# Improving an antibody interface with GreAB, change by change

The target is the transcription elongation factor GreAB, or possibly one domain of it.

Target sequence: MTDRLKQDVDRLIDTDFQDVAALSAQLQTQFGPRQSQEAMVVRVGQGGALAGAALQRIELRSTQDAPSHATLVLDFSAPGPALEDVPWPDALLYPPRPDAAGSSAYWSLQRGQVTVILGLTKDQANLSFITISKQ

The binder is an antibody Fv, made of heavy and light variable domains.

Starting sequences: VH: QVQLQESGPGLVAPSQSLSITCTVSGFSLSSNVMNWVRQPPGKGLEWLGMIFPDGYAYYNSALKSRLSISKDNSKSQVFLKMNSLHTDDTARYYCARQTKSGLDYWGQGTTLTVSS VL: DIVLTQSPASLSASVGETVTITCRASGNVYRALAWYQQKQGKSPQLLVYYAKYLADGVPSRFSGSGSGTQYSLKINSLQPDDFGSYYCQHYFNAPLTFGGGTKLEIK

This is the structural model for those sequences.
Amino acid sequence: MTDRLKQDVDRLIDTDFQDVAALSAQLQTQFGPRQSQEAMVVRVGQGGALAGAALQRIELRSTQDAPSHATLVLDFSAPGPALEDVPWPDALLYPPRPDAAGSSAYWSLQRGQVTVILGLTKDQANLSFITISKQ
Amino acid sequence: QVQLQESGPGLVAPSQSLSITCTVSGFSLSSNVMNWVRQPPGKGLEWLGMIFPDGYAYYNSALKSRLSISKDNSKSQVFLKMNSLHTDDTARYYCARQTKSGLDYWGQGTTLTVSS
Amino acid sequence: DIVLTQSPASLSASVGETVTITCRASGNVYRALAWYQQKQGKSPQLLVYYAKYLADGVPSRFSGSGSGTQYSLKINSLQPDDFGSYYCQHYFNAPLTFGGGTKLEIK
């Protein structure tokens, strides 16, 4: 699980988020049409998986003016994959924030202009979501 | 080589404020988490707080109303400020770098005595 | 806040003995637990992280174990350099509390 998670996330980090076909293949999903709201463009994925775990929500969000500035949002079906040890040695664990109701801990990883957030369940035993943001 | 060094006033009267500086080298504050820990004479370690690369800070809940942690990435400095000092705040104060799984580098610490 | 209770608070042992120090958490910390050694007059030094992994340069006679709320540090074949104080700390959530410490003294 940990090795597969690292491989799949690292591949997404290296993928151009304007290449929707590549994302569809990697996430085992079919993205729907572009939906524009304000300055944002959203595509919703139908079905999908990452690291052998089912996704209940897949969204690709970008800005109309800068389509390379995009965020991929991946919510796991509960429970998500167990995560005993994060596979990136430079990842930073943020504890739950006391100023946000319902806050959960998350791991943060920086790769150049790419930020990866791995959100944890309240007991911190499983992944709840992943976001990958490209500037 | 990673180095951390604390500096502070040494002796302070009760009710005054404390300011301690941790100067670091060998790593960047823009990509590392820093912690403050204190130890009263002859007693155990007490976690005070931590500051992340984006500047968000977490605090010991019992001390939160009196503590402030900040940093200056360009000067490689982390700051601890504590208001309304009591004699119970007499301790050795450490800064430490956090790995993903622990405090791997500690400064030598600096002693604060709160006495009239 | 998660409270860490260390036992024993102090311990006398001879060189060559094996000792075990325990750390009990008031709530599950999911192996987000570290052990530190502090020799008299020195800064603490990381011994064990994530309950069981040894920090760089720590001799293999040290071992950590545990899960959930129960954690242990074992020191096989005590050496003179091992005497001092030992602390557990969790980093599951803030505050990242320390245990009360265990003073290990030569018998």

The site on the target is mostly loops, with a few strand residues. It includes acidic Glu84 and Asp85, a largely nonpolar stretch from Val86 to Pro96, charged Arg97, aromatic Trp107 and the loop from Lys122 to Ala125.

Binder residues are labelled heavy or light and numbered sequentially along each chain. Each mutant is compared with the baseline, the best design so far. Structures and outcomes alike come from computer predictions of the interface, with nothing measured in a laboratory.

## 1. Heavy Lys100Ala

Heavy Lys100Ala, in CDR-H3, is predicted to destabilize the complex greatly. The lysine forms a salt bridge with target Asp85, hydrogen-bonds to the backbone of target Val86 and lies against target Val86, Pro89 and Trp107. With alanine, no reliable binding arrangement emerges. Losing both charge and reach, with nothing to compensate, is the likely cost.

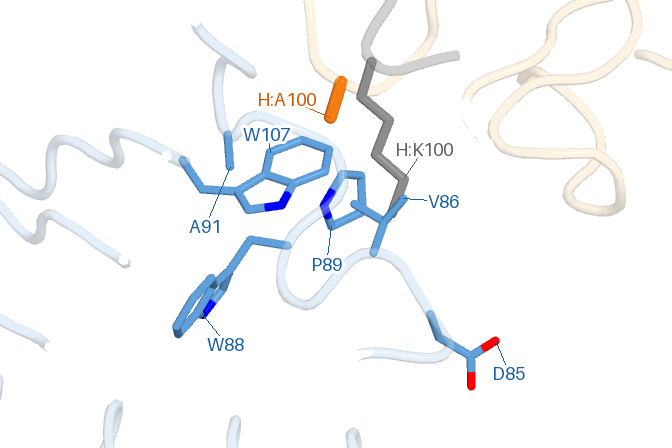
Heavy Lys100Ala, with the old side chain gray, the new one orange and target residues including Asp85, Val86, Pro89 and Trp107 blue. Each close-up shows one of several predicted models, with close polar atoms joined by dashes; only those that persist from model to model count as bonds in the text.

## 2. Light Phe92Leu

Light Phe92Leu, in CDR-L3, gives a better predicted binder and becomes the baseline. Phenylalanine rests against target Asp123 and Gln124, with a backbone hydrogen bond to the latter. Leucine only grazes target Pro96, Lys122 and Gln124.

The antibody shifts: heavy Phe52 leaves target Leu93 and Tyr94 for target Arg97 and Pro98, and the backbone of heavy Ser31 bonds to target Tyr94. The benefit probably comes from this repositioning, since leucine itself touches so little.

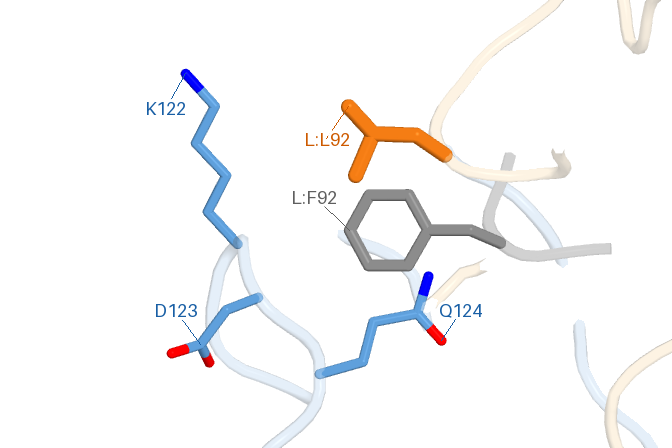
Light Phe92Leu beside target Lys122, Asp123 and Gln124.

## 3. Light Tyr50Asp and Tyr53His

Together, light Tyr50Asp and Tyr53His make a far poorer predicted binder. In the baseline's CDR-L2, light Tyr50 packs and hydrogen-bonds with target Trp107 and Gln124, while light Tyr53 does so with target Glu84 and Asp85. The mutant cannot be placed with confidence. Aspartate removes a ring and brings negative charge near an acidic loop, a plausible penalty, but the two changes cannot be judged separately.

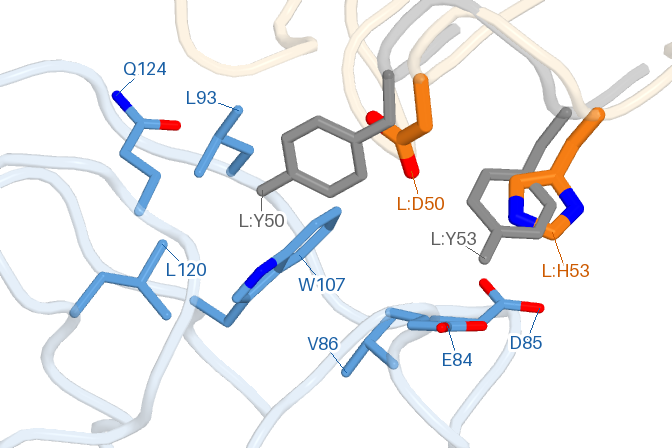
Light Tyr50Asp and Tyr53His near target Glu84, Asp85, Trp107 and Gln124.

## 4. Light Tyr53Phe

Light Tyr53Phe is predicted to stabilize the complex and joins light Leu92 in the baseline. Removing the hydroxyl gives up the hydrogen bonds to target Glu84 and Asp85, but the ring still lies against both. Light Lys52 gains a salt bridge with target Glu84, and heavy Lys100 bonds backbone to backbone with target Ala91. The ring seems sufficient here, and dropping the hydroxyl may let other residues settle more favorably.

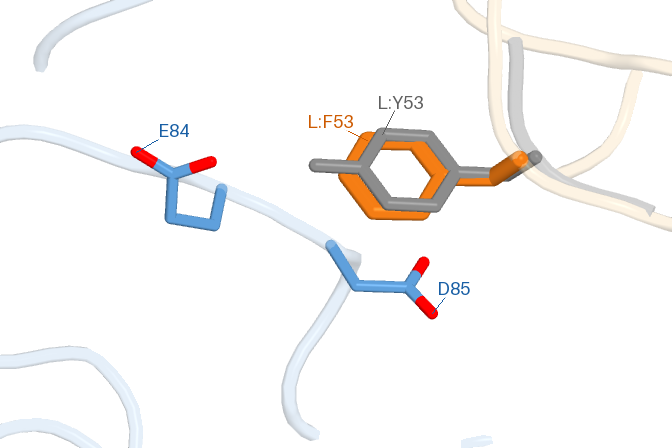
Light Tyr53Phe beside target Glu84 and Asp85.

## 5. Heavy Lys100Gly and light Arg31Lys

Combining heavy Lys100Gly with light Arg31Lys is predicted to destabilize the complex severely. Heavy Lys100 contacts target Val86 and Pro89 alongside its backbone bond. Light Arg31, in CDR-L1, hydrogen-bonds to the target backbone at Glu84 and Gln124. The mutant has no dependable placement. Glycine removes packing surface and loosens a loop, while lysine offers fewer hydrogen-bonding directions than arginine, so either could contribute.

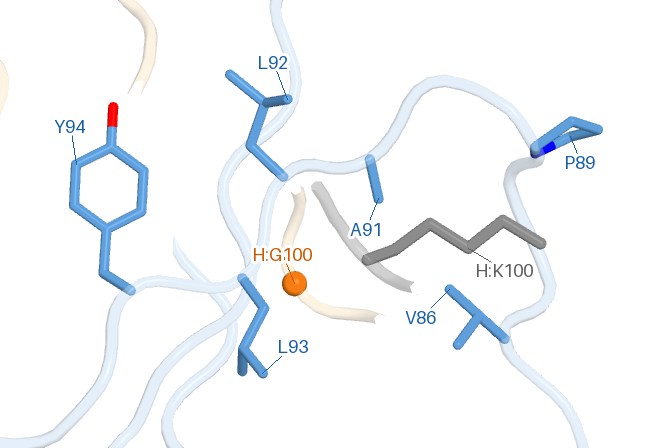
Heavy Lys100Gly, overlaid on the earlier design's pose, near target Val86, Pro89 and Ala91.

## 6. Heavy Lys100Ala on the current baseline

With light Leu92 and Phe53 now present, heavy Lys100Ala yields a far poorer predicted binder. The lysine's contacts with target Val86, Pro89 and Ala91 give way to an uncertain arrangement. This baseline lacks the original salt bridge to target Asp85, so that bond cannot explain the loss. Shortening this side chain alone may leave CDR-H3 too little surface against the target.

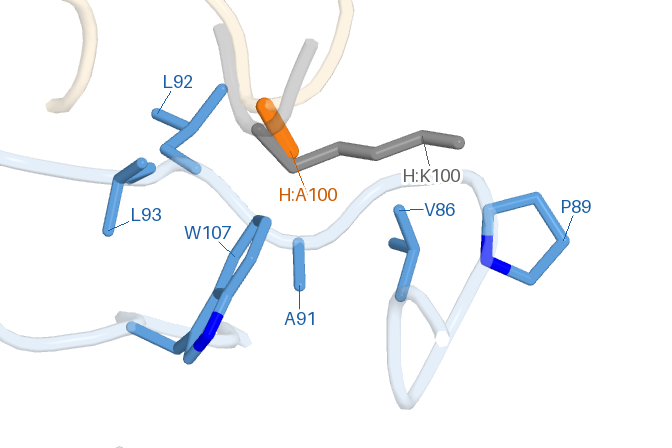
Heavy Lys100Ala near target Val86, Pro89, Ala91 and Trp107.

## 7. Light Leu92Ser

Light Leu92Ser is predicted to destabilize the complex strongly. Leucine's glancing contacts are replaced by a backbone hydrogen bond to target Gln124, and the antibody shifts. Heavy Phe52 returns to target Leu93 and Tyr94, while heavy Ser31 and Val33 lose target Tyr94. These contacts resemble the start, suggesting that a medium aliphatic side chain supports a placement that neither phenylalanine nor serine favors.

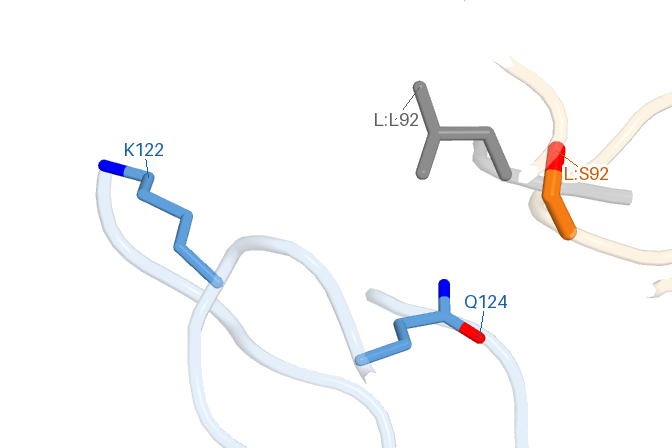
Light Leu92Ser beside target Lys122 and Gln124.

## 8. Heavy Ser31Asn

In CDR-H1, heavy Ser31Asn makes a much poorer predicted binder. Both residues form the same backbone hydrogen bond to target Tyr94, so the local contacts do not explain the result. Farther away, heavy Lys100 loses target Pro89 and Ala91, and light Tyr30 loses target Lys122. The effect may be indirect.

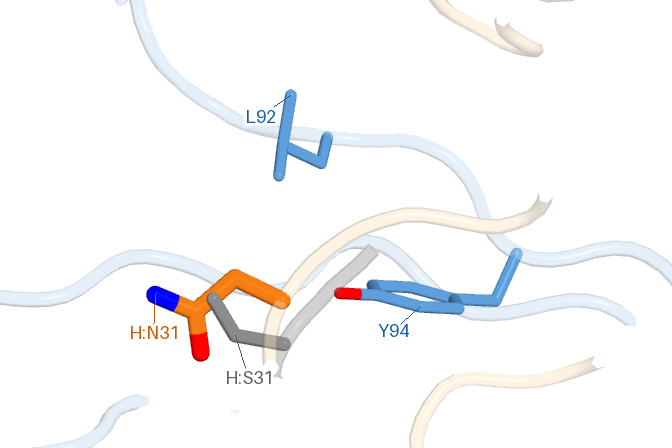
Heavy Ser31Asn beside target Leu92 and Tyr94.

## 9. Heavy Ser101Arg

Heavy Ser101Arg, in CDR-H3, is predicted to destabilize the complex greatly. Serine has no lasting target contact, whereas arginine lies against target Pro89 and bonds to its backbone. Heavy Lys100 also gains contacts, but light Arg31 loses its bonds to the target backbone at Glu84 and Gln124. Adjacent long, positive side chains may fit only at the light chain's expense.

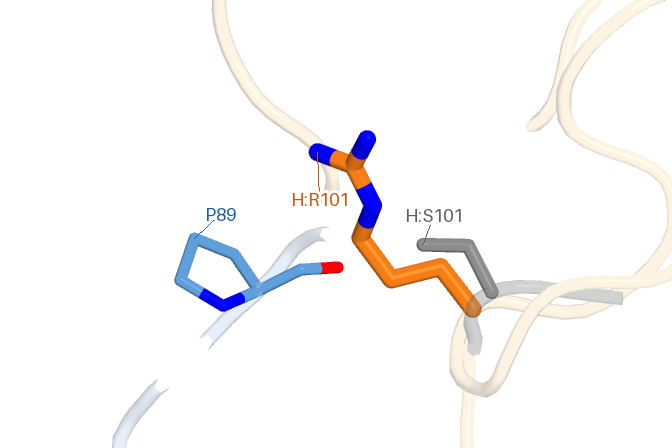
Heavy Ser101Arg beside target Pro89.

## 10. Heavy Lys100Arg

Heavy Lys100Arg produces a far poorer predicted binder. Arginine keeps the charge, the contact with target Pro89 and the backbone bond to target Ala91. It leaves target Val86 and reaches target Trp88 and Trp107. Light Arg31 again loses its bonds to the target backbone, although it gains a salt bridge with target Glu84. The bulkier group may disturb the fit of the neighboring loops.

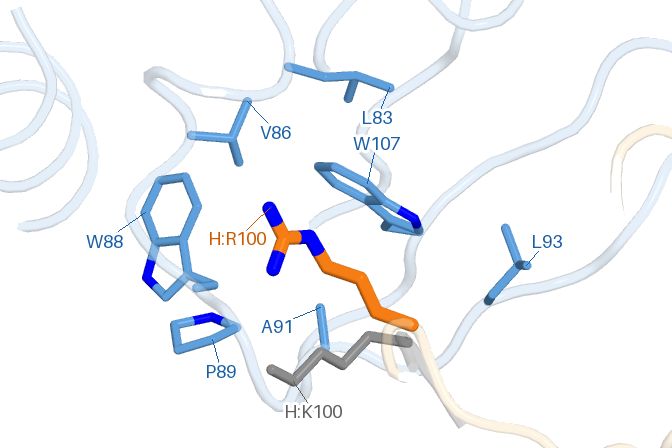
Heavy Lys100Arg near target Val86, Trp88, Pro89, Ala91 and Trp107.

## 11. Heavy Asp54Ser and Tyr58Arg

Heavy Asp54Ser and Tyr58Arg, both in CDR-H2, are together predicted to destabilize the complex severely. The aspartate forms a salt bridge with target Arg97, and the tyrosine rests on target Pro98. Neither replacement holds a steady contact, and the antibody shifts. A more positive loop probably suits this arginine and proline surface poorly, though neither change is tested alone.

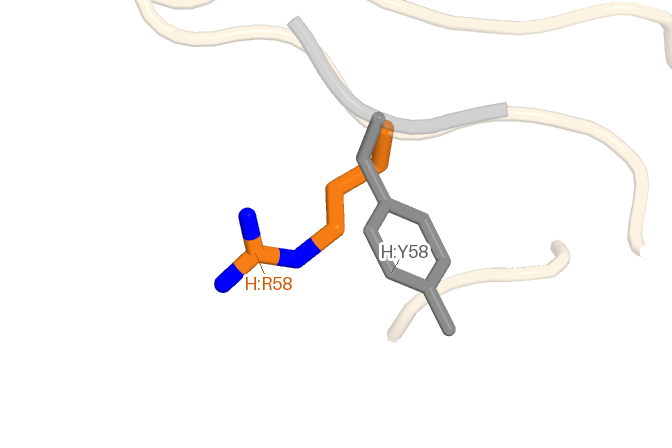
Heavy Tyr58Arg, with the old binder overlaid on the new pose and no target residue close enough to draw.

## 12. Light Tyr50Gln

Light Tyr50Gln is a much poorer predicted binder. Tyrosine fits against target Val86, Trp107 and Gln124 and hydrogen-bonds to the tryptophan and glutamine. Its replacement merely brushes target Gln124, and heavy Lys100 loses target Pro89 and Ala91. Hydrogen-bonding ability alone appears insufficient without the broad aromatic ring.

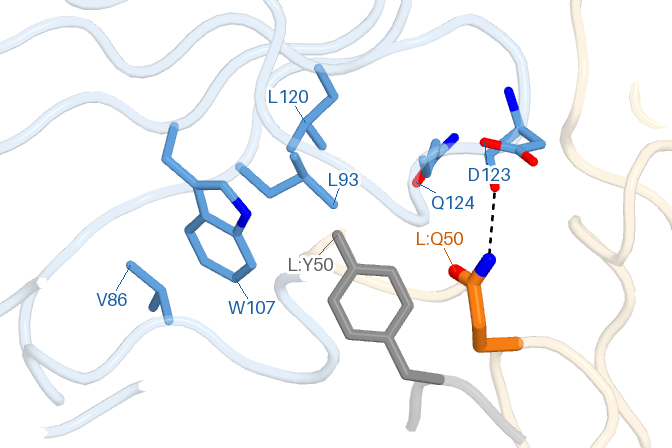
Light Tyr50Gln near target Val86, Trp107 and Gln124.

## 13. Heavy Met34Val and light Phe53Tyr

Pairing heavy Met34Val with light Phe53Tyr is predicted to destabilize the complex strongly. Heavy position 34, in CDR-H1, has no consistent target contact with either residue. The restored tyrosine hydrogen-bonds to target Glu84, while heavy Lys100 regains its salt bridge to target Asp85 but loses its bond to target Ala91. The direction agrees with mutant 4, although valine may add a penalty by altering the antibody's internal packing.

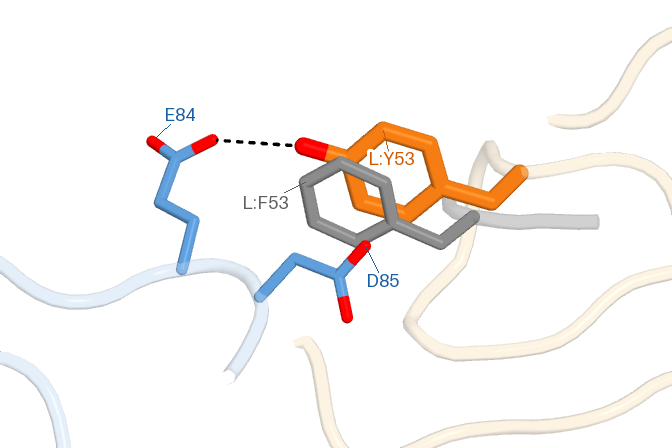
Light Phe53Tyr beside target Glu84 and Asp85.

## 14. Heavy Lys100Ala and Ser101Arg

Heavy Lys100Ala with Ser101Arg is predicted to stabilize the complex, and both enter the baseline. Alanine retains lysine's backbone bond to target Ala91 and nestles against target Val86, Ala91 and Trp107. Arginine, replacing an unengaged serine, covers target Val86 and Pro89, as lysine did. Heavy Asn32 and Gln98 gain contacts with target Leu92 and Leu93, respectively.

Each change alone gives a far poorer predicted binder on the same baseline (mutants 6 and 9), so the benefit belongs to the pair. Alanine plausibly makes room while arginine replaces the missing packing.

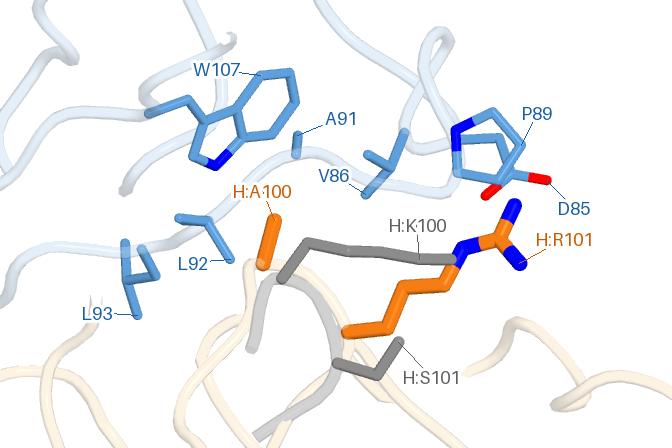
Heavy Lys100Ala and Ser101Arg near target Val86, Pro89, Ala91 and Trp107.

## 15. Heavy Ser31Val and light Tyr50Thr

Heavy Ser31Val with light Tyr50Thr gives a far poorer predicted binder. Valine keeps the backbone bond to target Tyr94 and adds contact with target Leu92. Threonine loses tyrosine's hold on target Val86, Trp107 and Gln124. The missing ring is a plausible cause, as in mutant 12, but valine may also contribute.

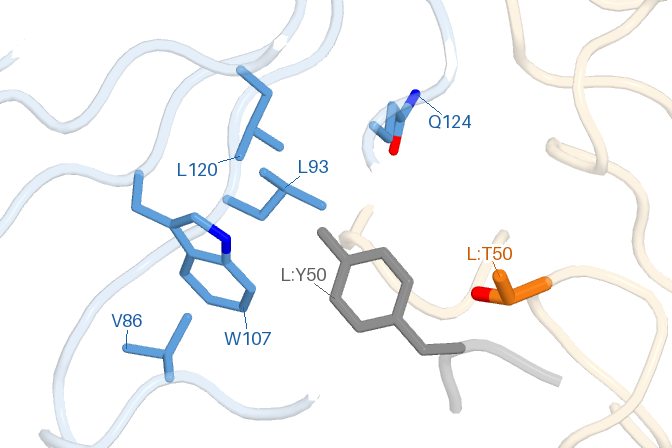
Light Tyr50Thr near target Val86, Trp107 and Gln124.

## The resulting design

Mutant 14 is the best overall and a far better predicted binder than the start, with a confidently modelled interface. It carries light Phe92Leu and Tyr53Phe plus heavy Lys100Ala and Ser101Arg.

Final sequences: VH: QVQLQESGPGLVAPSQSLSITCTVSGFSLSSNVMNWVRQPPGKGLEWLGMIFPDGYAYYNSALKSRLSISKDNSKSQVFLKMNSLHTDDTARYYCARQTARGLDYWGQGTTLTVSS VL: DIVLTQSPASLSASVGETVTITCRASGNVYRALAWYQQKQGKSPQLLVYYAKFLADGVPSRFSGSGSGTQYSLKINSLQPDDFGSYYCQHYLNAPLTFGGGTKLEIK

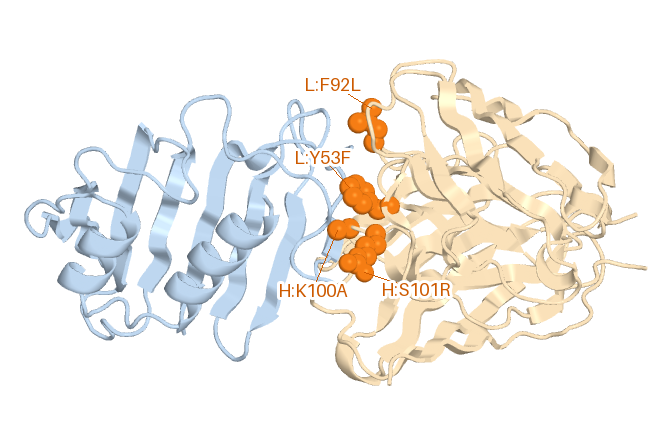
The final complex, with the target pale blue, the binder pale orange and side chains that differ from the start as orange spheres.

## What this target wants from a binder

On the light chain, the predictions favor tyrosine at 50, for packing and hydrogen bonding with target Trp107 and Gln124, and phenylalanine at 53, against target Glu84 and Asp85. Light Arg31 and Lys52 supply polar partners for that acidic loop. Leucine is preferred at light 92, apparently for how it positions the antibody.

On the heavy chain, they favor small Ala100 paired with long Arg101 over target Val86, Pro89 and Ala91. Heavy Ser31 bonds through its backbone to target Tyr94. Aromatic heavy Phe52, Tyr56 and Tyr58 cover the target's proline-rich loop, while acidic heavy Asp54 meets target Arg97.

The predictions disfavor removing the ring at light 50, serine at light 92, asparagine at heavy 31, and giving up heavy Asp54 and Tyr58 together. They also disfavor the lone substitutions tried at heavy 100 and 101, so these neighbors are best designed as a pair.